Designing a minibinder for a ClbS/DfsB family protein

A tryptophan in a loop offers its broad indole ring to the binder at this site on the target, a ClbS/DfsB family four-helix bundle protein from Bacillaceae. The binder has 76 residues and three helices.

Target sequence: MARPQNKEDLIQASNDHFAELFQRIQSIPEPLRTNEFEFPGLNRSIRDLICHLHEWHLFLENWYTTGMNGEKPAMPAEGYTWRTTPDLNRSIQEKYSRTELSVGIDLVKESHERMMELIESHTNEELFTKKYYKWPGTSSLGAYFVSNTSSHYVWANKIIKKYENHLKRNKVSHKN

Starting binder: MDDFDEEQELYDRVYLKMSERIREYYEAQQGGPIDDEELEEILQEMFLYFEMEYDEDLDEDDLDEMFDYYIPEIFN

Predicted complex (target, then binder):
Amino acid sequence: MARPQNKEDLIQASNDHFAELFQRIQSIPEPLRTNEFEFPGLNRSIRDLICHLHEWHLFLENWYTTGMNGEKPAMPAEGYTWRTTPDLNRSIQEKYSRTELSVGIDLVKESHERMMELIESHTNEELFTKKYYKWPGTSSLGAYFVSNTSSHYVWANKIIKKYENHLKRNKVSHKN
Amino acid sequence: MDDFDEEQELYDRVYLKMSERIREYYEAQQGGPIDDEELEEILQEMFLYFEMEYDEDLDEDDLDEMFDYYIPEIFN
Repeated sequence: MARPQNKEDLIQASNDHFAELFQRIQSIPEPLRTNEFEFPGLNRSIRDLICHLHEWHLFLENWYTTGMNGEKPAMPAEGYTWRTTPDLNRSIQEKYSRTELSVGIDLVKESHERMMELIESHTNEELFTKKYYKWPGTSSLGAYFVSNTSSHYVWANKIIKKYENHLKRNKVSHKN
Repeated sequence: MDDFDEEQELYDRVYLKMSERIREYYEAQQGGPIDDEELEEILQEMFLYFEMEYDEDLDEDDLDEMFDYYIPEIFN
């Protein structure tokens, strides 16, 4: 599916992919929603995935707030470079490692709504004209939102679908 | 499961490959080497796309497709 390139398509794709994410989670029997995945990856469970999405929403809001106030945000986060993002992502996983799935769901729904509010508050030109604002660099503000909402939800959906497929292969209960 | 070393190796490889591809593109378009600070700024933007849009099953062809798409977009 094509990457959104205007305000209307961004809003539609982000809400559609977010809704798909939760429809997929709800299609999994409730006792299986908290299991660890059997395949490799830093994010070991549905809770890890949705808390990861939530924390990256918070990072984007921080970049946005800092940048719109005329300062250069520390991206991806204070003390990290993009090259060291695996360390940052590990710290995110650890931060939420004891968060209940239901709490994580509430968190990411709230931060998704915040992302949509920010997108709605801008015109199409403000969002999709490259270099309209200084802090995103050579990209558009909208590209940052596309990456952090629509595209990021597609990524999460793929991983949960992979989990669904593992469940269908003659389920193996996690034993411990 | 701890996949940290493999993940960091991927990011290191992506960083180096992006750097080389951006330098090559810039030199072909501008006739001279890119400034290190400008290169780093572009790398940060490309890593945003990489982090958010590509999954752990990427192969070298997927990375090349990403670079072929995003590098010209940055300069056009």

That tryptophan is the target's W82, and the binder's second helix starts out lying against it. Each variant edits the incumbent, the best design so far. Every structure here is modelled, and every verdict on binding is a computed prediction, not a measurement.

Binder D12, in helix 1, forms a salt bridge with target R83. Does D12K favour binding or disfavour it?

Prediction: Disfavours it, and the starting design stays the incumbent. No reliable pose emerges. The likely cause is that lysine puts a positive charge beside the arginine, turning attraction into repulsion.

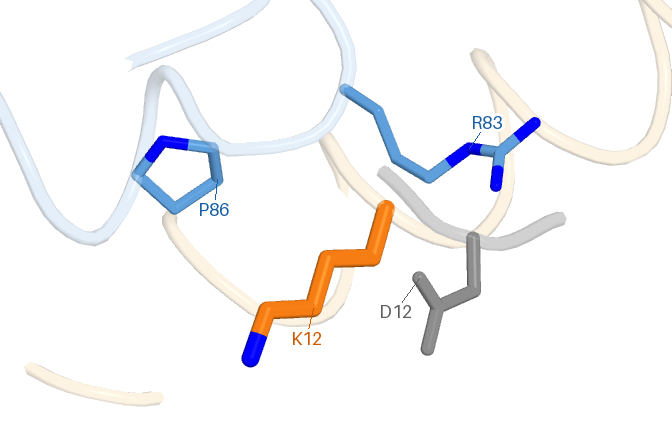
D12K near target R83 and P86, with the old side chain gray, the new one orange and target residues blue. Each close-up shows one of several predicted models, with close polar atoms joined by dashes; the text counts only contacts that most of the models share.

In binder helix 1, D3 grazes target P40 and G41, F4 rests on target P86, D87 and R90, and D12 pairs with target R83. In helix 2, F47 meets target W82. Briefly, what do D3R, F4Q, D12Y and F47I do to binding?

Prediction: Impair it greatly, so all are dropped. The binder cannot be placed with confidence. Losing both phenyl rings and the charge pair could explain this, but no single edit can be blamed.

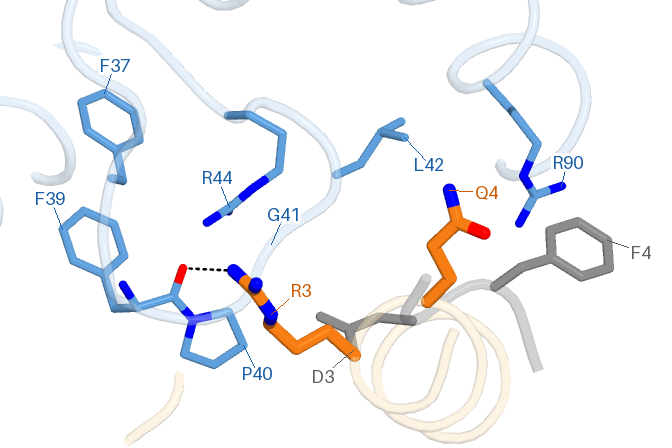
D3R and F4Q near target P40, G41, L42 and R90.

Binder Y11, in helix 1, lies against target T85 and P86. If you tried Y11I, what outcome for binding would you anticipate?

Prediction: A decline, and the incumbent stands. The pose is uncertain, but a short, branched side chain probably cannot cover the proline as a flat ring does.

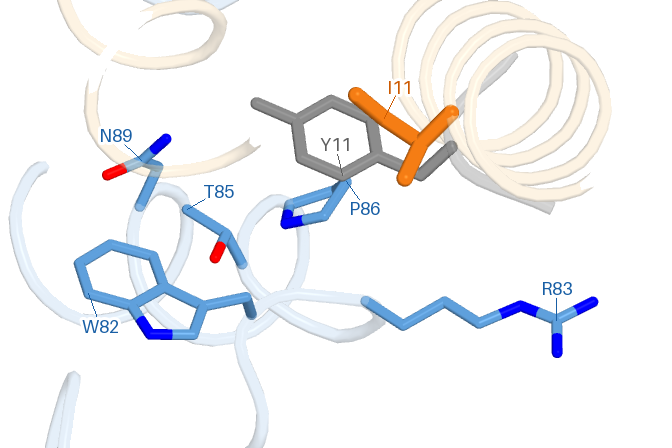
Y11I near target W82, T85 and P86.

One turn beyond binder Y11 and its contact with target T85 and P86, binder Y15 leans on target R83. Do Y11L and Y15F together hurt binding?

Prediction: Yes, they hurt it, and neither is kept. No dependable pose results. A second aliphatic replacement suggests that position 11 prefers tyrosine, although Y15F may contribute.

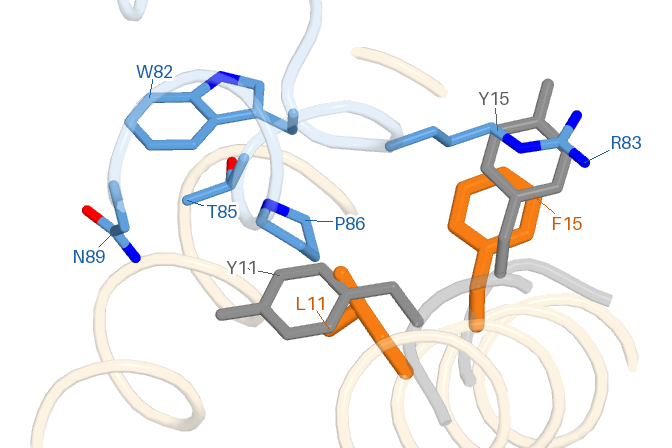
Y11L and Y15F near target R83, T85 and P86.

Binder L48, in helix 2, nestles among target W63, W82, Y144 and S147. Is L48D anything to worry about?

Prediction: Yes, binding should worsen sharply, so leucine stays. The model finds no convincing placement. Burying a carboxylate in this largely aromatic pocket would presumably strip away its water with little in return.

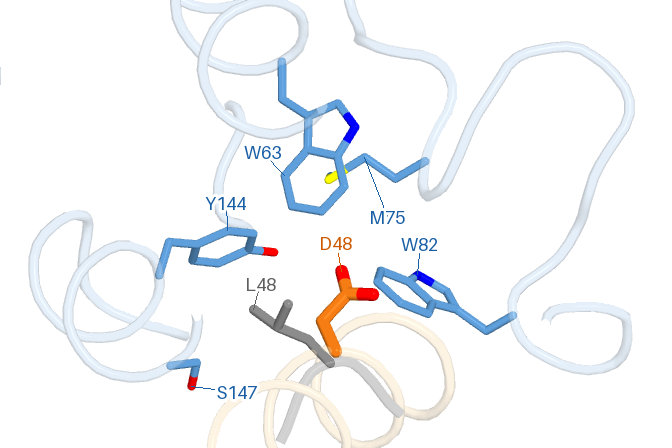
L48D, laid onto the earlier design's pose, among target W63, W82, Y144 and S147.

Binder I74, in helix 3, touches target T138. Would you expect I74S to help the binder engage the target?

Prediction: No, it should hinder engagement, and it is discarded. The binder's position is unresolved. Small, polar serine may give up useful nonpolar contact with the threonine.

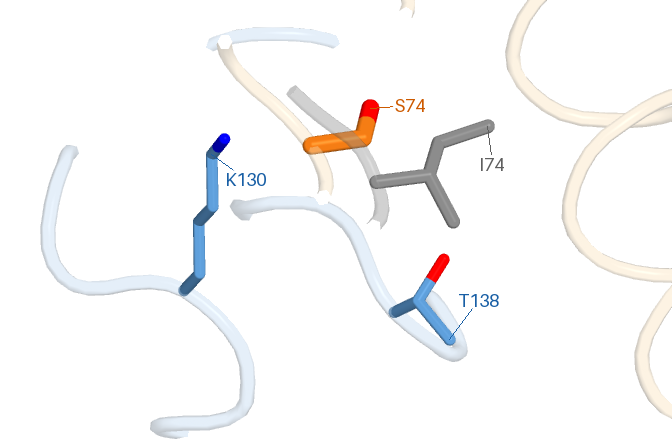
I74S near target K130 and T138.

Binder F4 rests on target P86, D87 and R90. Binder Y49, in helix 2, contacts target R3 and A143 and hydrogen-bonds to S139. Do F4L and Y49F favour binding or disfavour it?

Prediction: Favour it, and this variant becomes the incumbent. Binder L4 keeps target P86 and R90, while binder F49 keeps target R3 and A143 without the hydrogen bond. The backbone of binder Q44 also loses its bond to target W82. Nonpolar side chains seem sufficient at both edited positions, but these losses do not explain the gain.

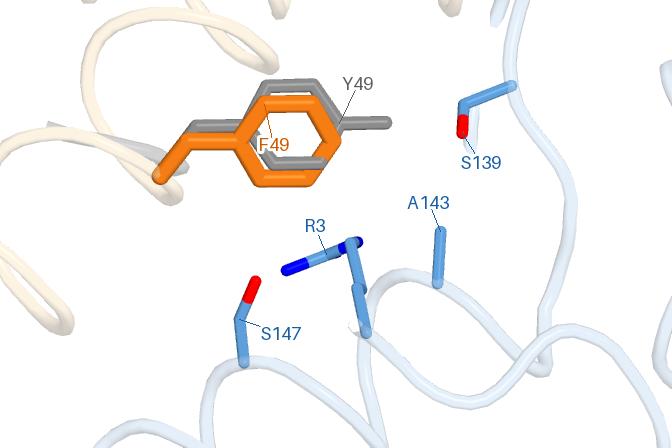
Y49F near target R3, S139 and A143.

Binder Q44, in helix 2, still lies against target W82. In brief, what does Q44N do to binding?

Prediction: Improves it greatly, giving a new incumbent. N44 hydrogen-bonds to target W82 and touches M75. Binder E40 gains a salt bridge to target K72, and binder E41 meets target G137. Meanwhile, binder E45 loses hydrogen bonds to target T138 and the S139 backbone, and binder F49 leaves target A143. The shorter amide may let the helix settle more favourably.

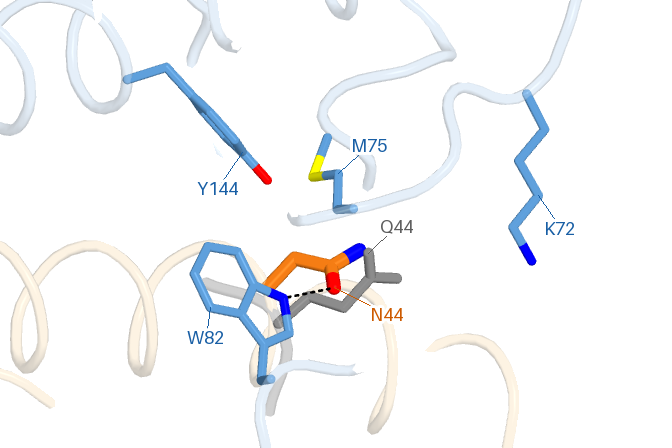
Q44N near target K72, M75, W82 and Y144.

Binder Y11 continues to cover target T85 and P86. What would you anticipate from Y11F, which removes only its hydroxyl?

Prediction: A large decline in binding, so tyrosine stays. F11 keeps the same partners and binder Q8 reaches target P86, but binder E40 loses target K72. The hydroxyl seems to matter as well as the ring, although the local contacts do not show why.

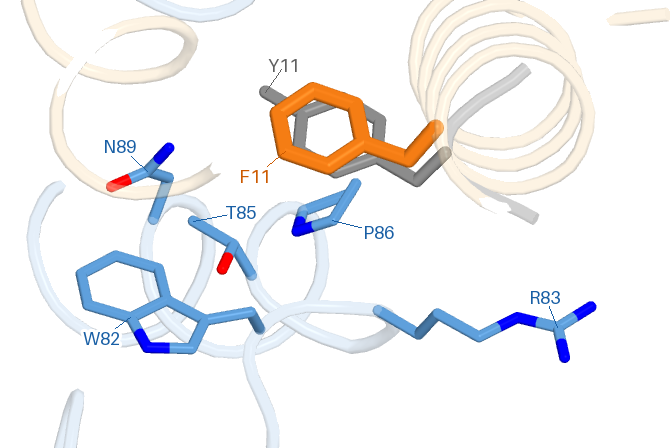
Y11F near target T85, P86 and N89.

Binder Y15 leans on target R83. Binder E51, in helix 2, contacts target W56 and T85 and hydrogen-bonds to N89. Do Y15E and E51Q hurt binding?

Prediction: Yes, badly, and the incumbent holds. E15 adds a salt bridge to target R83, and Q51 keeps the glutamate's contacts. However, binder E40, E41 and N44 lose target K72, G137 and M75, respectively. The new charge pair may not repay that rearrangement or the missing ring, though neither edit is tested alone.

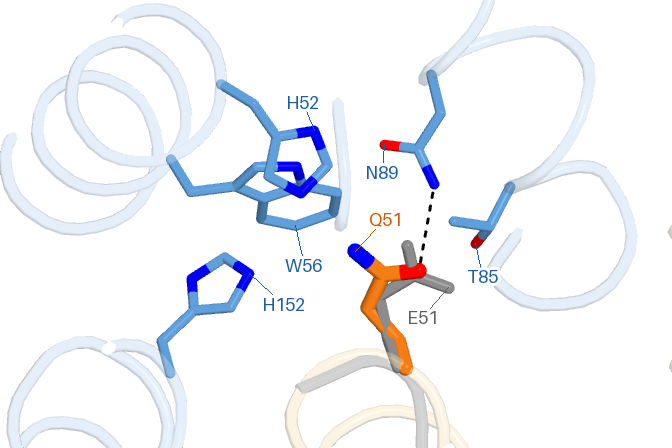
E51Q near target H52, W56, T85 and N89.

Binder M52, in helix 2, reaches target W56, S147 and H152, while binder Y11 covers target T85 and P86. Should pairing Y11F with M52A be a concern?

Prediction: Yes, binding is expected to worsen, and the pair is dropped. F11 keeps its partners, while A52 retains target S147 and H152 but falls short of W56. Y11F alone fares worse still, so it is the likelier culprit.

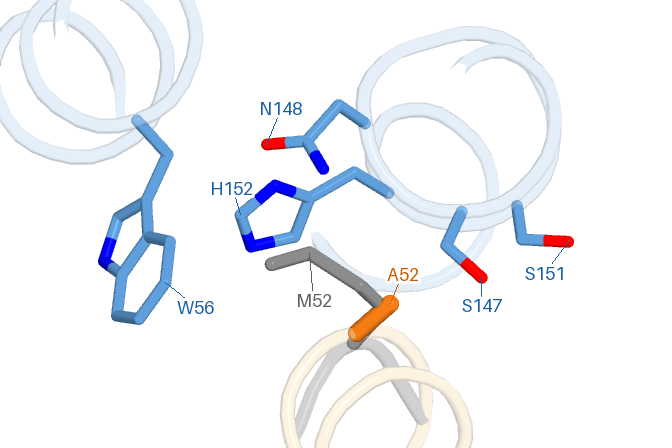
M52A near target W56, S147 and H152.

Binder Q8, in helix 1, hydrogen-bonds to the backbone of target R83. In helix 2, E45 bonds to target S139, and M52 touches target W56, S147 and H152. D62, in helix 3, has no lasting contact. Would you expect Q8R, E45L, M52A and D62E to help engagement?

Prediction: Yes, they should help, and all are carried forward. R8 touches target P86 and forms a salt bridge with D87. L45 rests on target S139, A52 keeps target S147 and H152, and E62 stays free. Binder D3 now engages target P40 and G41, although contacts with target K72, M75 and G137 disappear. The new charge pair plausibly contributes, but the credit belongs to the group.

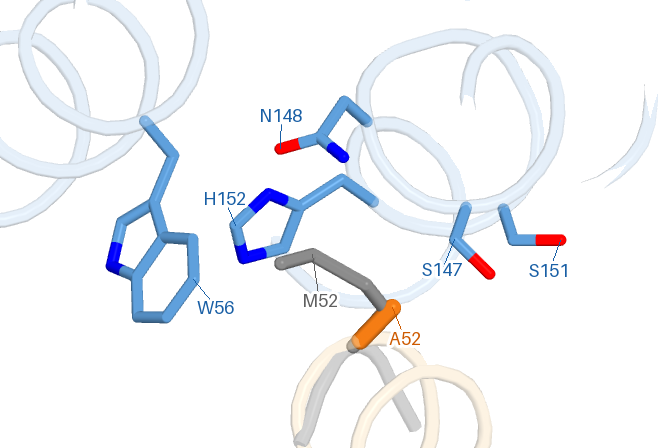
M52A beside target W56, S147, N148 and H152.

Binder D3 lies on target P40 and G41, bonding to the latter's backbone. Binder R8 and loop residue D57 form salt bridges with target D87 and K162, respectively. In helix 3, the backbone of E73 bonds to target K130. Do D3V, R8E, D57N and E73Q favour binding or disfavour it?

Prediction: Strongly disfavour it, and none is kept. No trustworthy pose remains. Repulsion between binder E8 and target D87 may combine with the loss of polar partners at positions 3 and 57.

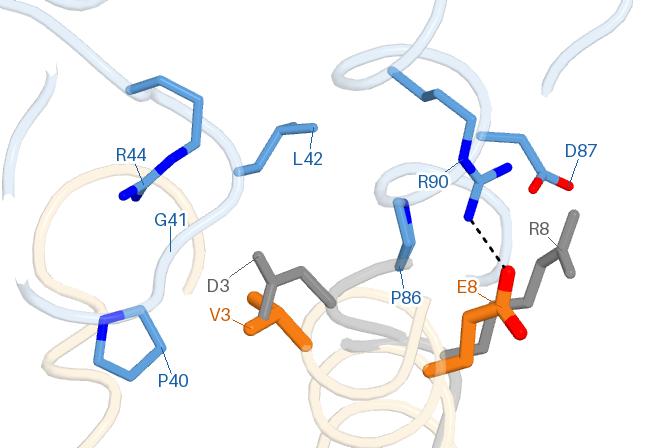
D3V and R8E near target P40, G41, P86 and D87.

Binder E53, in helix 2, forms a salt bridge with target R3 and touches S151. Binder I74 now only brushes target K130 and T138. In short, what do E53L and I74M do to binding?

Prediction: Impair it severely, leaving the incumbent in place. Neither new side chain holds a contact, and binder A52 loses target H152, although binder L45 and F49 gain some packing. The lost salt bridge is the likeliest cause, but it is not isolated.

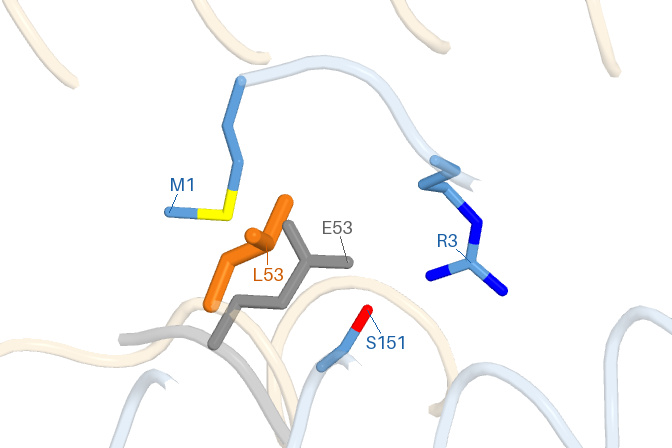
E53L near target M1, R3 and S151.

In binder helix 2, F47 meets target W82, L48 sits among target W63, W82, Y144 and S147, and E51 touches target W56 and bonds to H52. I71, in helix 3, has no stable partner. What would you anticipate from F47L, L48M, E51Q and I71L?

Prediction: An improvement in binding, making this the incumbent. L47 and M48 keep their predecessors' partners, Q51 adds target T85, and L71 remains unengaged. Binder F49 regains target A143, binder E53 bonds to target S151, and binder D55 meets target W155, while binder D57 loses its salt bridge. Flexible methionine may fit the aromatic pocket better, though the edits' effects cannot be separated.

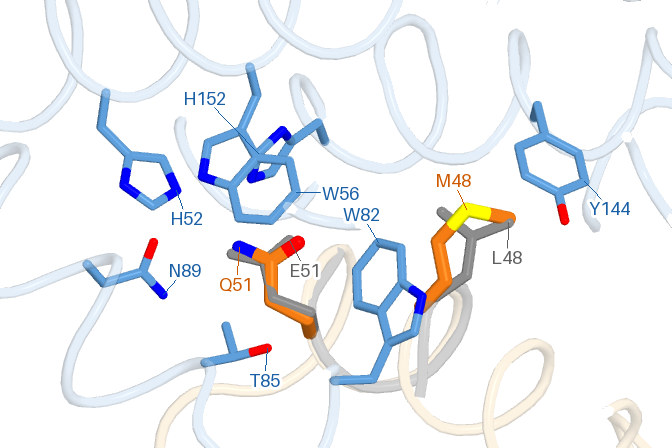
L48M and E51Q near target H52, W56, W82 and Y144.

Binder E7, in helix 1, lies against target L42 and P86. Does E7D hurt binding?

Prediction: No, binding is essentially unchanged, and the incumbent keeps E7. The shorter D7 still touches target P86, but both it and binder L4 lose target L42, suggesting that this contact adds little.

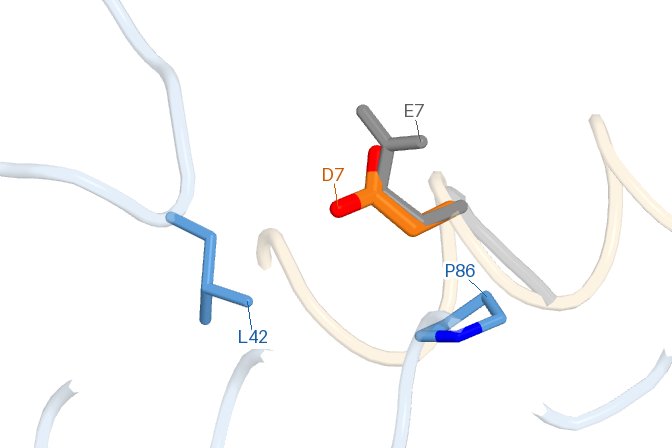
E7D near target L42 and P86.

The best design overall carries F4L, Q8R, Q44N, E45L, F47L, L48M, Y49F, E51Q, M52A, D62E and I71L. It is predicted to bind far better than the start, with a confidently modelled interface.

Final binder: MDDLDEERELYDRVYLKMSERIREYYEAQQGGPIDDEELEEILNLMLMFFQAEYDEDLDEDELDEMFDYYLPEIFN

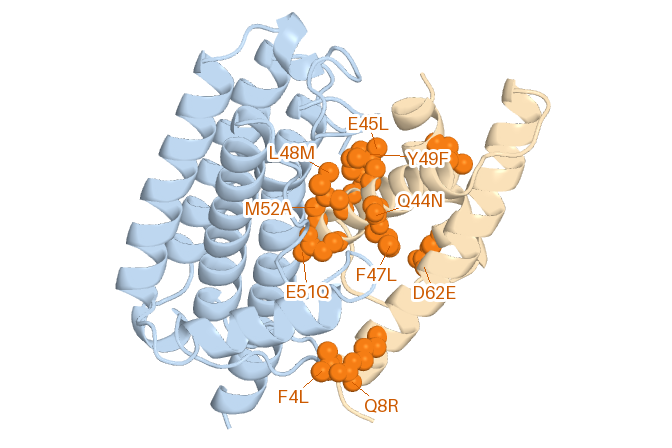
The final complex, with the target pale blue, the binder pale orange and side chains that differ from the start as orange spheres.

The predictions favour a binder whose second helix sets nonpolar side chains against target W82 and its aromatic neighbours, with methionine or leucine at binder position 48. Asparagine at 44 is the clearest single gain. Leucine at 45 and 47, phenylalanine at 49, glutamine at 51 and alanine at 52 are supported only in combinations. On helix 1, the predictions favour tyrosine at 11 over target T85 and P86, and accept leucine or phenylalanine at 4.

Around this core, they favour complementary charges: binder R8 for target D87, binder D12 for target R83, and binder E53 for target R3, with only position 12 tested alone. They argue against reversing or removing those charges, burying an acid at 48, shrinking 74 to serine, or replacing binder Y11, even with phenylalanine.